The target is a TfoX domain-containing protein from Bacteroidota, possibly a single domain of it: MMKMNELPNIGSELAKRLESAGFGTVESLKEAGSRQVFQALNAMDPSVCINTLYALEGAVRNIRWHSLSLEDKRDLNEFFKLVKSSTRVR

The starting binder is a nanobody, numbered sequentially along its chain: QVQLVESGGGLVQAGGSLRLSCAASGSSISNYVVGWYRQAPGKERELVAAILSNGRYTYYADSVKGRFTISRDNAKNTVYLQMNSLKPEDTAVYYCAALRLSETLDYWGQGTQVTVSS

The predicted pose of the binder on its target:
């Protein structure tokens, strides 16, 4: 059984936040995917940044986030913008 | 400039279905990421579903997975939200928004009311 902190990109601080959001196992993180997990983290702490979303996607794929392609990063940035727009005043 | 108009809201009994439309005018939204948001009284607006600009990736909030489907019809310049198995908890004003990374301003519709009675 792989522990959360054995995933790439997931340090002890992010692992604690994931556990608090209900994603305390590697299985739960991978089942939910980076975008669902990021939305949950953002609901708890709106200051989370794009680098956290990259970290989560890399962890789900079992790769370092620097290995994400430009296309993948663009897609994640689009999702990030959607999430941040839900918390902005119109 | 893009103008968005939501339609398709209304009153429906629990278990029923509605299809929301987000019709765009002014410019094509084929290169935009489009999200559906909802806001219930006294609650913060939440992202419910999204379709990314490349058209093949979709996102759904956990509370609606398996019940809602977002789709895009570029020929009609319209994005849809098919809502099945509706629950009273889905009652909210639903908004669509179109955005892309090259722009700082997001485009929002006026909202359409969805009311699900038990």
């Amino acid at each position: 059984m792989m522990k959360m902190n054995e995933l790439p990109n997931i340090g002890s601080e992010l692992a604690k936040r994931l556990e608090s959001a209900g994603f305390g196992t590697v299985e739960s993180l991978k089942e939910a995917g980076s975008r669902q997990v990021f939305q949950a983290l953002n609901a708890m702490d709106p200051s989370v940044c794009i680098n956290t979303l990259y970290a989560l996607e890399g962890a789900v794929r079992n790769i370092r986030w620097h290995s994400l392609s430009l296309e993948d990063k663009r897609d994640l940035n689009e999702f990030f913008k959607l999430v941040k727009s839900s918390t902005r005043v119109r | 400039q893009v103008q968005l108009v939501e339609s398709g809201g209304g009153l429906v009994q629990a278990g029923g279905s509605l299809r929301l439309s987000c019709a765009a005018s002014g410019s094509s939204i084929s290169n935009y990421v489009v999200g559906w948001y909802r806001q219930a009284p006294g609650k913060e607006r939440e992202l419910v579903a999204a379709i990314l600009s490349n058209g093949r990736y979709t996102y759904y909030a956990d509370s609606v997975k398996g019940r809602f489907t977002i789709s895009r019809d570029n020929a009609k310049n319209t994005v849809y939200l098919q809502m099945n198995s509706l629950k009273p908890e889905d009652t909210a004003v639903y908004y669509c928004a179109a955005l892309r990374l090259s722009e700082t301003l997001d485009y929002w519709g006026q909202g359409t009311q969805v009311t699900v009675s038990s």

None of these binders has been made or assayed, so structures and binding effects alike are predictions.

What happens when p.Asp106Pro puts a proline in the binder's CDR3?

Result: Predicted binding is stronger, and this mutant becomes the baseline, the design on which further edits are made. Asp106 forms salt bridges with target Lys81 and Arg88 and a hydrogen bond with Ser85, whereas proline simply rests against Ser85. A few packing contacts disappear elsewhere, but binder Leu101 gains packing and a backbone hydrogen bond with target Lys81. The rigid proline may help position the loop.

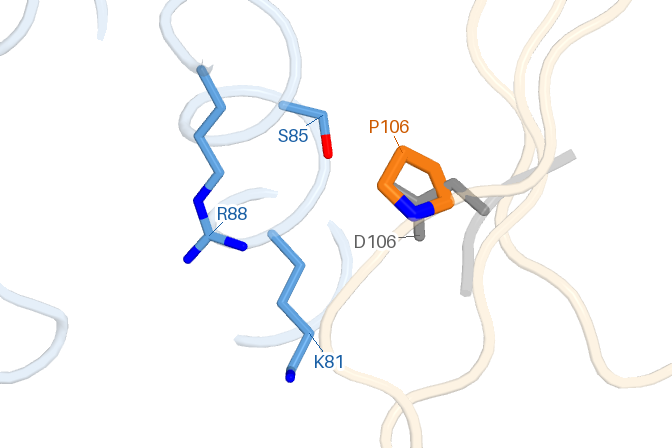
The p.Asp106Pro edit, with the old side chain in gray, the new one in orange, and target Lys81, Ser85 and Arg88 in blue. Throughout, dashed lines are the polar contacts of just the one model drawn; the text goes by what most predictions agree on, which may be fewer bonds.

Does one extra methylene matter in CDR2, as in p.Asn54Gln?

Result: The edit is expected to reduce affinity and is dropped. Asn54 hydrogen-bonds to target Asp75, while glutamine only grazes target Arg74. The longer side chain probably carries its amide past the partner.

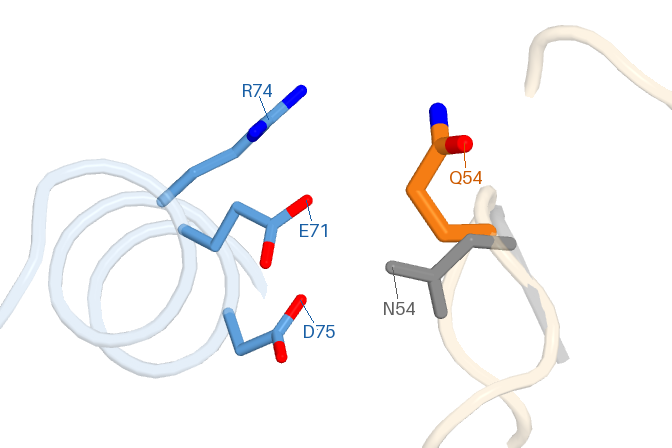
The p.Asn54Gln edit beside target Glu71, Arg74 and Asp75.

How does CDR2 respond to two aromatic rings, p.Ser53Phe/p.Arg56Phe?

Result: Predicted affinity is far lower, so the baseline stands. Ser53 hydrogen-bonds to target Glu78 through both side chain and backbone, and Arg56 forms salt bridges with target Glu71 and Asp75. The mutant cannot be placed reliably on the target, so its contacts are unknown. Bulky nonpolar rings plausibly suit this acidic patch poorly, though neither edit can be blamed alone.

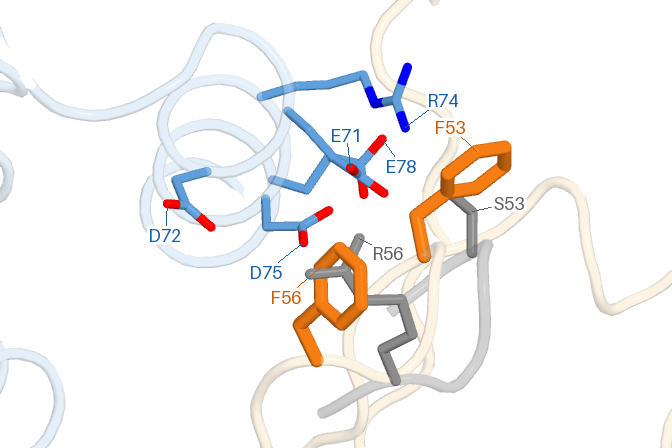
The p.Ser53Phe/p.Arg56Phe edits with target Glu71, Asp72, Arg74, Asp75 and Glu78.

What follows from editing CDR2 and CDR3 together with p.Tyr59Pro/p.Arg100Lys?

Result: The pair is predicted to weaken binding greatly and is discarded. Tyr59 lies against target Arg35, Gln36 and Phe79, and proline keeps all but Gln36. Binder residue 100 hardly reaches target Lys81 in either form. Losing the aromatic ring or straining the backbone at 59 is a likely cause, but the edits are not separated.

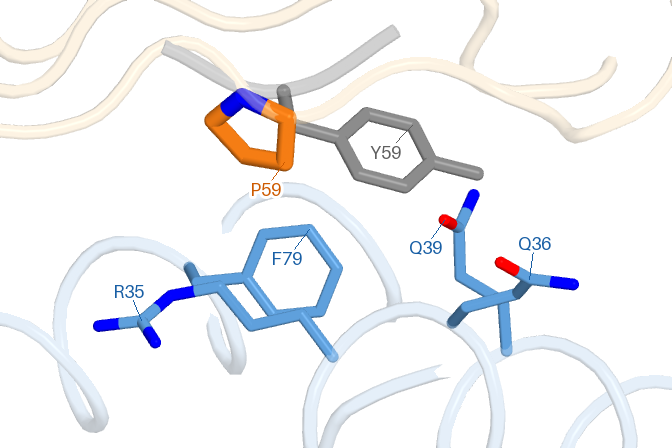
The p.Tyr59Pro edit near target Arg35, Gln36, Gln39 and Phe79.

What does a larger hydrophobic side chain do in CDR3, with p.Leu99Trp?

Result: Predicted binding is weaker, and leucine stays. Leu99 packs against target Lys81, and tryptophan reaches both Lys81 and Leu82. The added contact does not explain the loss; perhaps the ring fits awkwardly against this helix.

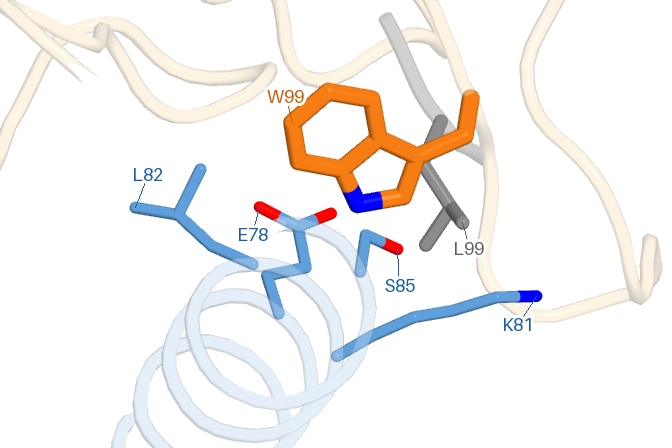
The p.Leu99Trp edit with target Glu78, Lys81, Leu82 and Ser85.

How does p.Val33Ser/p.Tyr57Lys, which makes CDR1 and CDR2 more polar, fare?

Result: It is expected to enhance affinity, and both edits join the baseline. Val33 touches target Glu78 and Leu82, while serine touches only Glu78. Tyr57 leans on target Arg35, while lysine just brushes target Asp75. Binder Leu47 and Leu52 gain packing with target Val83 and Glu78, respectively. A smaller residue 33 may let its neighbors settle, and lysine may suit the acidic surface, but their shares are unknown.

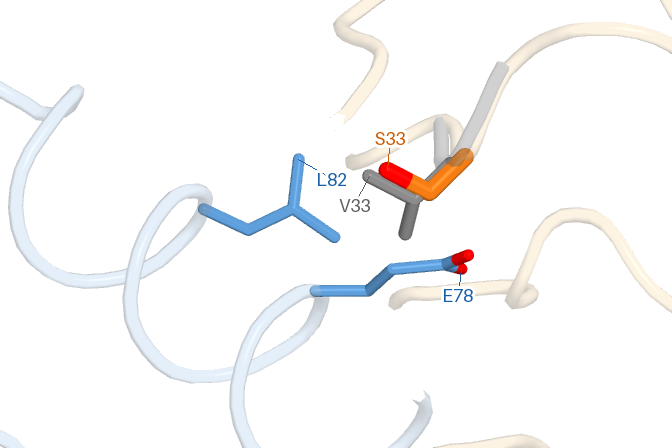
The p.Val33Ser edit beside target Glu78 and Leu82.

What if one CDR3 leucine grows and another shrinks, in p.Leu99Tyr/p.Leu105Ala?

Result: Predicted affinity is lower, so neither edit is kept. Tyr99 still meets target Lys81, but Ala105 gives up leucine's contact with target Arg90. Binder Leu101 and Glu103 also lose their backbone hydrogen bonds to Lys81, suggesting that one or both edits displace the loop.

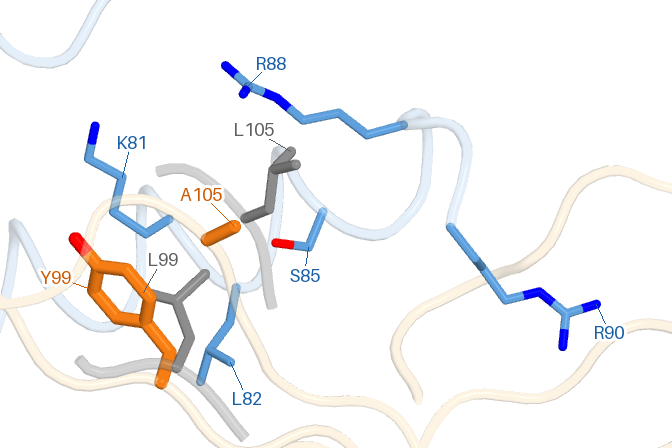
The p.Leu99Tyr/p.Leu105Ala edits with target Lys81, Leu82, Ser85, Arg88 and Arg90.

What comes of exchanging a CDR2 ring for a branched side chain, p.Tyr59Ile?

Result: This is predicted to weaken binding, and tyrosine remains. Isoleucine preserves the contacts with target Arg35 and Phe79. However, binder Ser33 loses its packing with target Glu78, as does binder Leu101 with target Asn77 and Lys81. The flat ring may help set how the whole binder sits.

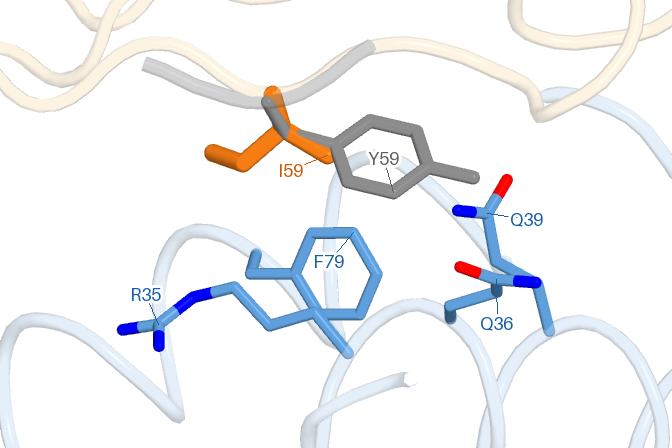
The p.Tyr59Ile edit among target Arg35, Gln36, Gln39 and Phe79.

What is the effect of p.Ser53Trp in CDR2?

Result: Predicted binding is weaker, and the edit is set aside. Tryptophan lies against target Arg74 but forfeits serine's side-chain and backbone hydrogen bonds to target Glu78. Binder Ser33 picks up a hydrogen bond to that glutamate, which apparently does not compensate.

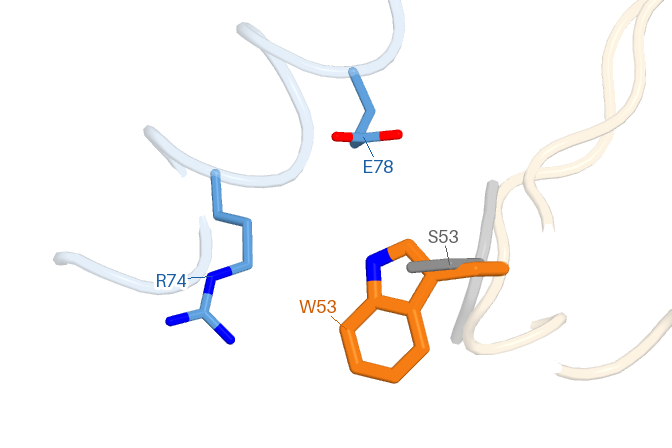
The p.Ser53Trp edit next to target Arg74 and Glu78.

Does swapping a hydroxyl for a methyl in CDR3, p.Thr104Val, make a difference?

Result: Predicted affinity is about the same, and the baseline keeps threonine. The backbone of Thr104 hydrogen-bonds to target Arg88, whereas valine has no consistent contact. That bond seems to contribute little.

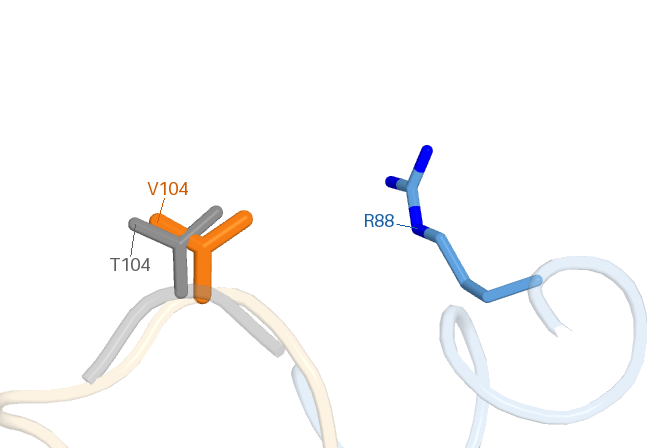
The p.Thr104Val edit with target Arg88.

How does rearranging the charges of CDR3 with p.Arg100Asn/p.Glu103Lys turn out?

Result: The pair is expected to reduce affinity and is not carried forward. Binder residue 100 remains at the fringe of target Lys81. Glu103 has a backbone hydrogen bond to that lysine, but Lys103 scarcely touches it. Repulsion between the lysines could contribute, although the edit at 100 may matter too.

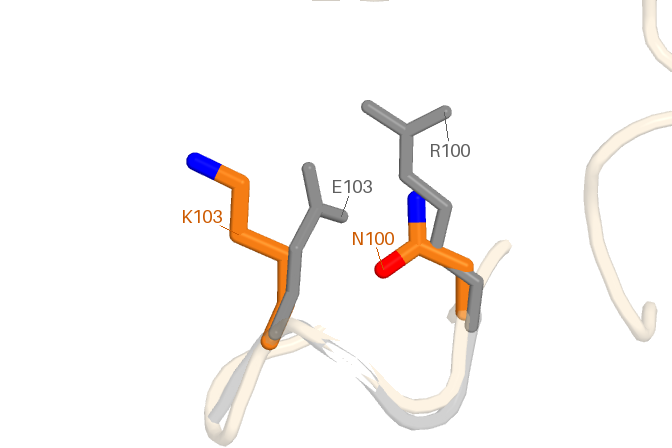
The p.Arg100Asn/p.Glu103Lys edits, with no target residue close enough to be drawn.

What happens when aspartate returns to CDR3 with a new neighbor, in p.Leu105Asn/p.Pro106Asp?

Result: Predicted binding is essentially unchanged, and the baseline holds. Asn105 loses leucine's packing with target Arg90, and Asp106 hydrogen-bonds to target Ser85 where proline packs. A backbone hydrogen bond to target Lys81 passes from binder Leu101 to Arg100. Gains and losses may cancel, so proline does not appear essential in this setting.

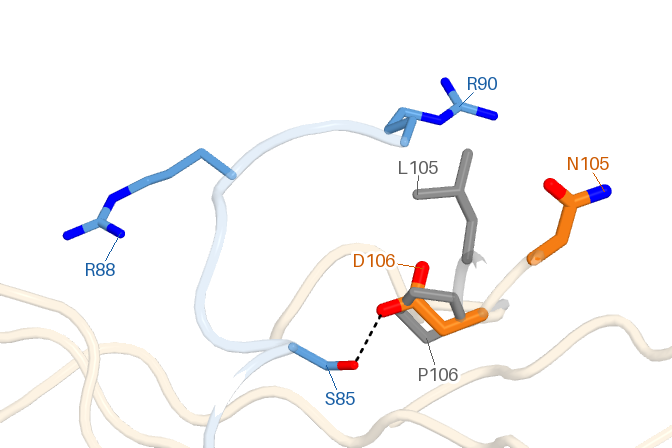
The p.Leu105Asn/p.Pro106Asp edits near target Ser85, Arg88 and Arg90.

What do the two CDR2 edits p.Asn54Arg/p.Tyr59Thr do together?

Result: They are predicted to weaken binding, and both are dropped. Arg54 loses asparagine's hydrogen bond to target Asp75 and only skims Arg74 and Glu78, so a positive charge near acids does not guarantee a salt bridge. Thr59 still contacts target Arg35 and Phe79, with a smaller side chain than tyrosine. Either edit could be responsible.

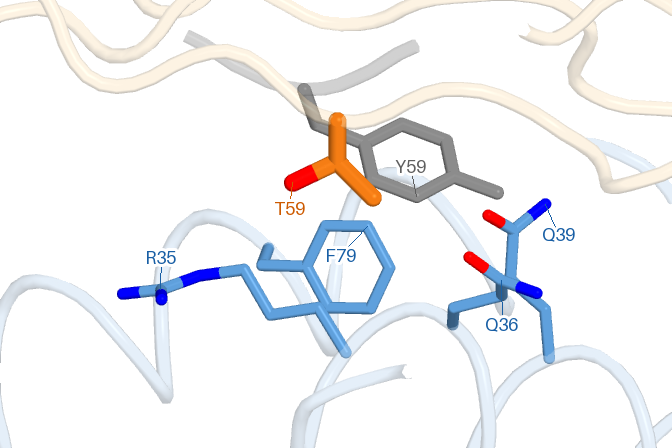
The p.Tyr59Thr edit with target Arg35, Gln36, Gln39 and Phe79.

And what of a longer acid at binder position 106, in p.Leu105Asn/p.Pro106Glu?

Result: Little change in affinity is expected, and the baseline is retained. In place of proline's packing, glutamate hydrogen-bonds to target Ser85 and forms a salt bridge with Arg88, while Asn105 again lets go of target Arg90. Salt bridges often yield little where water competes for the charges, which may apply here.

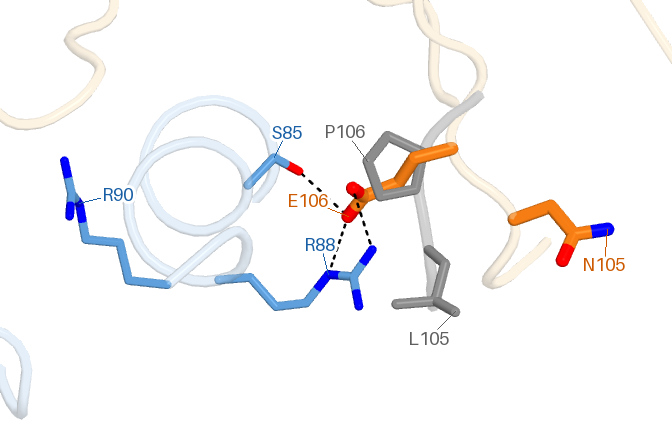
The p.Leu105Asn/p.Pro106Glu edits beside target Ser85, Arg88 and Arg90.

How does CDR1 respond to p.Ser33Glu?

Result: Predicted binding is much weaker, and the edit is rejected. Serine sits against target Glu78. Glutamate touches Leu82 as well, but brings its own negative charge close to Glu78, and the hydrogen bond from binder Asn54 to target Asp75 is among the contacts lost. Repulsion and added bulk probably act together.

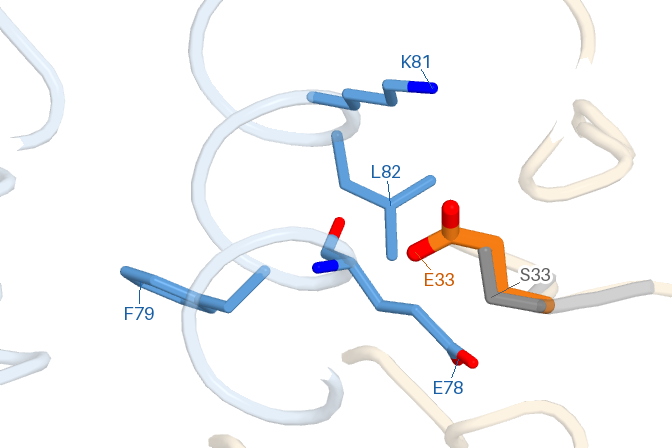
The p.Ser33Glu edit with target Glu78, Phe79, Lys81 and Leu82.

What does a plain phenyl ring bring to CDR3, in p.Leu99Phe?

Result: Predicted affinity is lower, leaving the baseline as it is. Phenylalanine meets target Lys81 just as leucine does, while binder Leu101 loses contact with target Arg74. Like the tryptophan and tyrosine mutants, this suggests limited room at position 99.

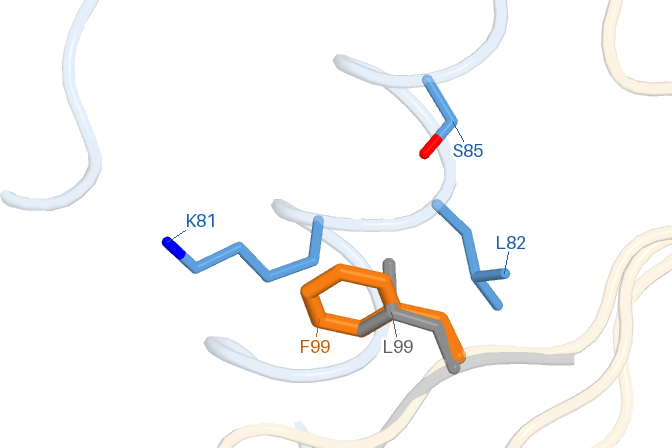
The p.Leu99Phe edit near target Lys81, Leu82 and Ser85.

Does shortening a CDR3 side chain with p.Leu101Val change anything?

Result: Binding is predicted to stay about level, and leucine is retained. Leu101 spans target Arg74, Asn77, Glu78 and Lys81. Valine packs only against Glu78 but keeps the backbone hydrogen bond to Lys81, so leucine's wider reach seems dispensable.

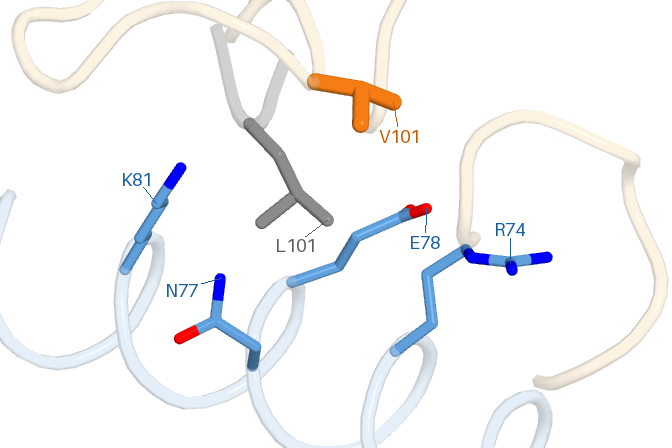
The p.Leu101Val edit with target Arg74, Asn77, Glu78 and Lys81.

What about trimming both CDR1 and CDR3, with p.Ser33Ala/p.Leu99Val?

Result: Predicted affinity is higher, and this mutant becomes the baseline. Alanine keeps serine's contact with target Glu78, and valine touches target Leu82 as well as Lys81. Binder Tyr59 gains contact with target Gln36, and Thr104 takes over from Leu101 in making a backbone hydrogen bond to Lys81. Compact nonpolar side chains may fit the helix more snugly, though neither edit is tested alone.

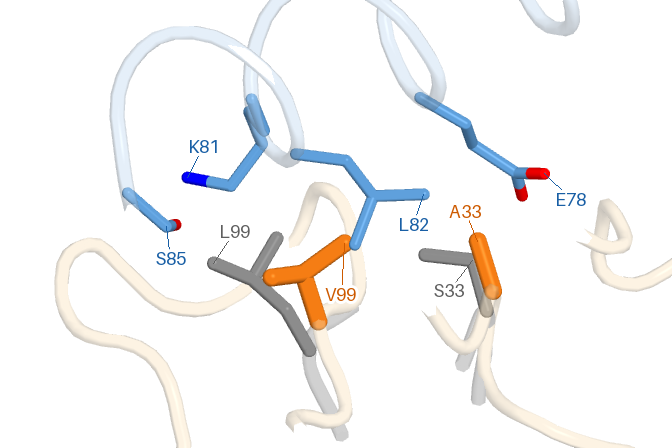
The p.Ser33Ala/p.Leu99Val edits with target Glu78, Lys81, Leu82 and Ser85.

How does the original CDR1 residue behave in this setting, restored by p.Ala33Val?

Result: The edit is expected to reduce affinity, so alanine stays. Valine adds target Leu82 to alanine's contact with Glu78, but binder Leu52 parts from target Phe79, and Asn54 loses its hydrogen bond to target Asp75. This single edit supports the idea that bulk at 33 disturbs the seating of CDR2.

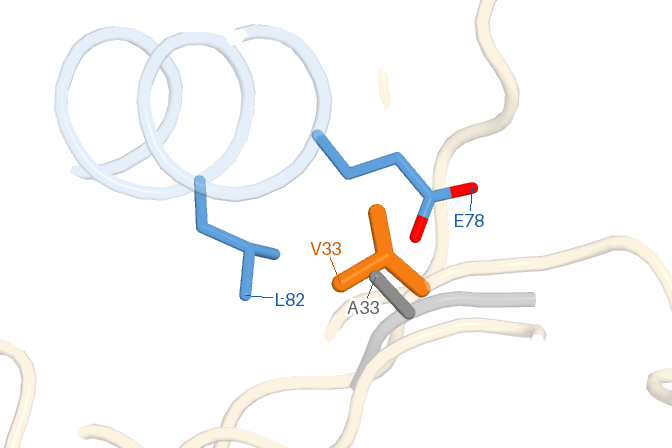
The p.Ala33Val edit beside target Glu78 and Leu82.

The best design overall carries p.Val33Ala/p.Tyr57Lys/p.Leu99Val/p.Asp106Pro. Its predicted binding is far stronger than that of the starting nanobody, and its interface is modelled with confidence.

Its sequence is: QVQLVESGGGLVQAGGSLRLSCAASGSSISNYAVGWYRQAPGKERELVAAILSNGRKTYYADSVKGRFTISRDNAKNTVYLQMNSLKPEDTAVYYCAAVRLSETLPYWGQGTQVTVSS

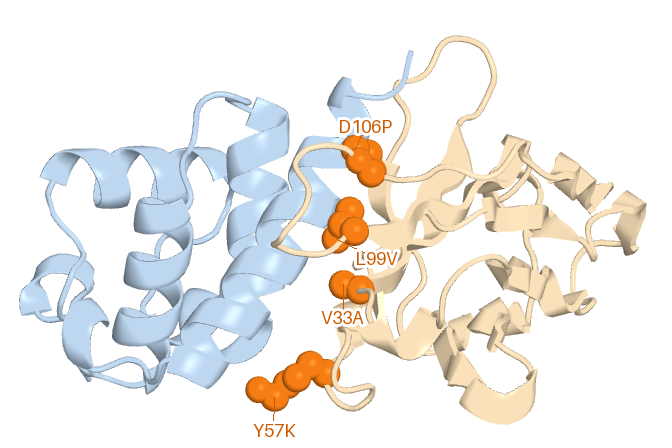
The whole final complex, with the target in pale blue, the binder in pale orange and the side chains that differ from the start as orange spheres.

Against this target, the predictions favor a binder that fits compactly along the helical surface bearing target Glu78, Lys81 and Leu82. Binder position 33 does best small and uncharged, and position 99 aliphatic, with alanine and valine the best pairing tried. In CDR2, they favor short polar side chains, Ser53 and Asn54, which hydrogen-bond to target Glu78 and Asp75, and the ring of Tyr59 against target Arg35 and Phe79. Binder Lys57 ends in a salt bridge with target Asp75, but it also lies near the like charge of target Arg35, and its own contribution is not isolated.

In CDR3, the favored designs keep backbone hydrogen bonds to target Lys81. Proline suits binder position 106, against target Ser85, although an acid there does about as well when paired with Asn105. Binder positions 101 and 104 each tolerate valine. The framework adds contacts that no edit tests directly: binder Tyr37 and Leu47 around target Leu82, Lys65 with target Gln36, and Trp108 with target Ser85.

The predictions argue against aromatic rings at binder positions 53 and 99, added bulk or negative charge at 33, longer side chains at 54, and replacing Tyr59. Throughout, they appear to reward the fit of a side chain more than the number of target residues it touches.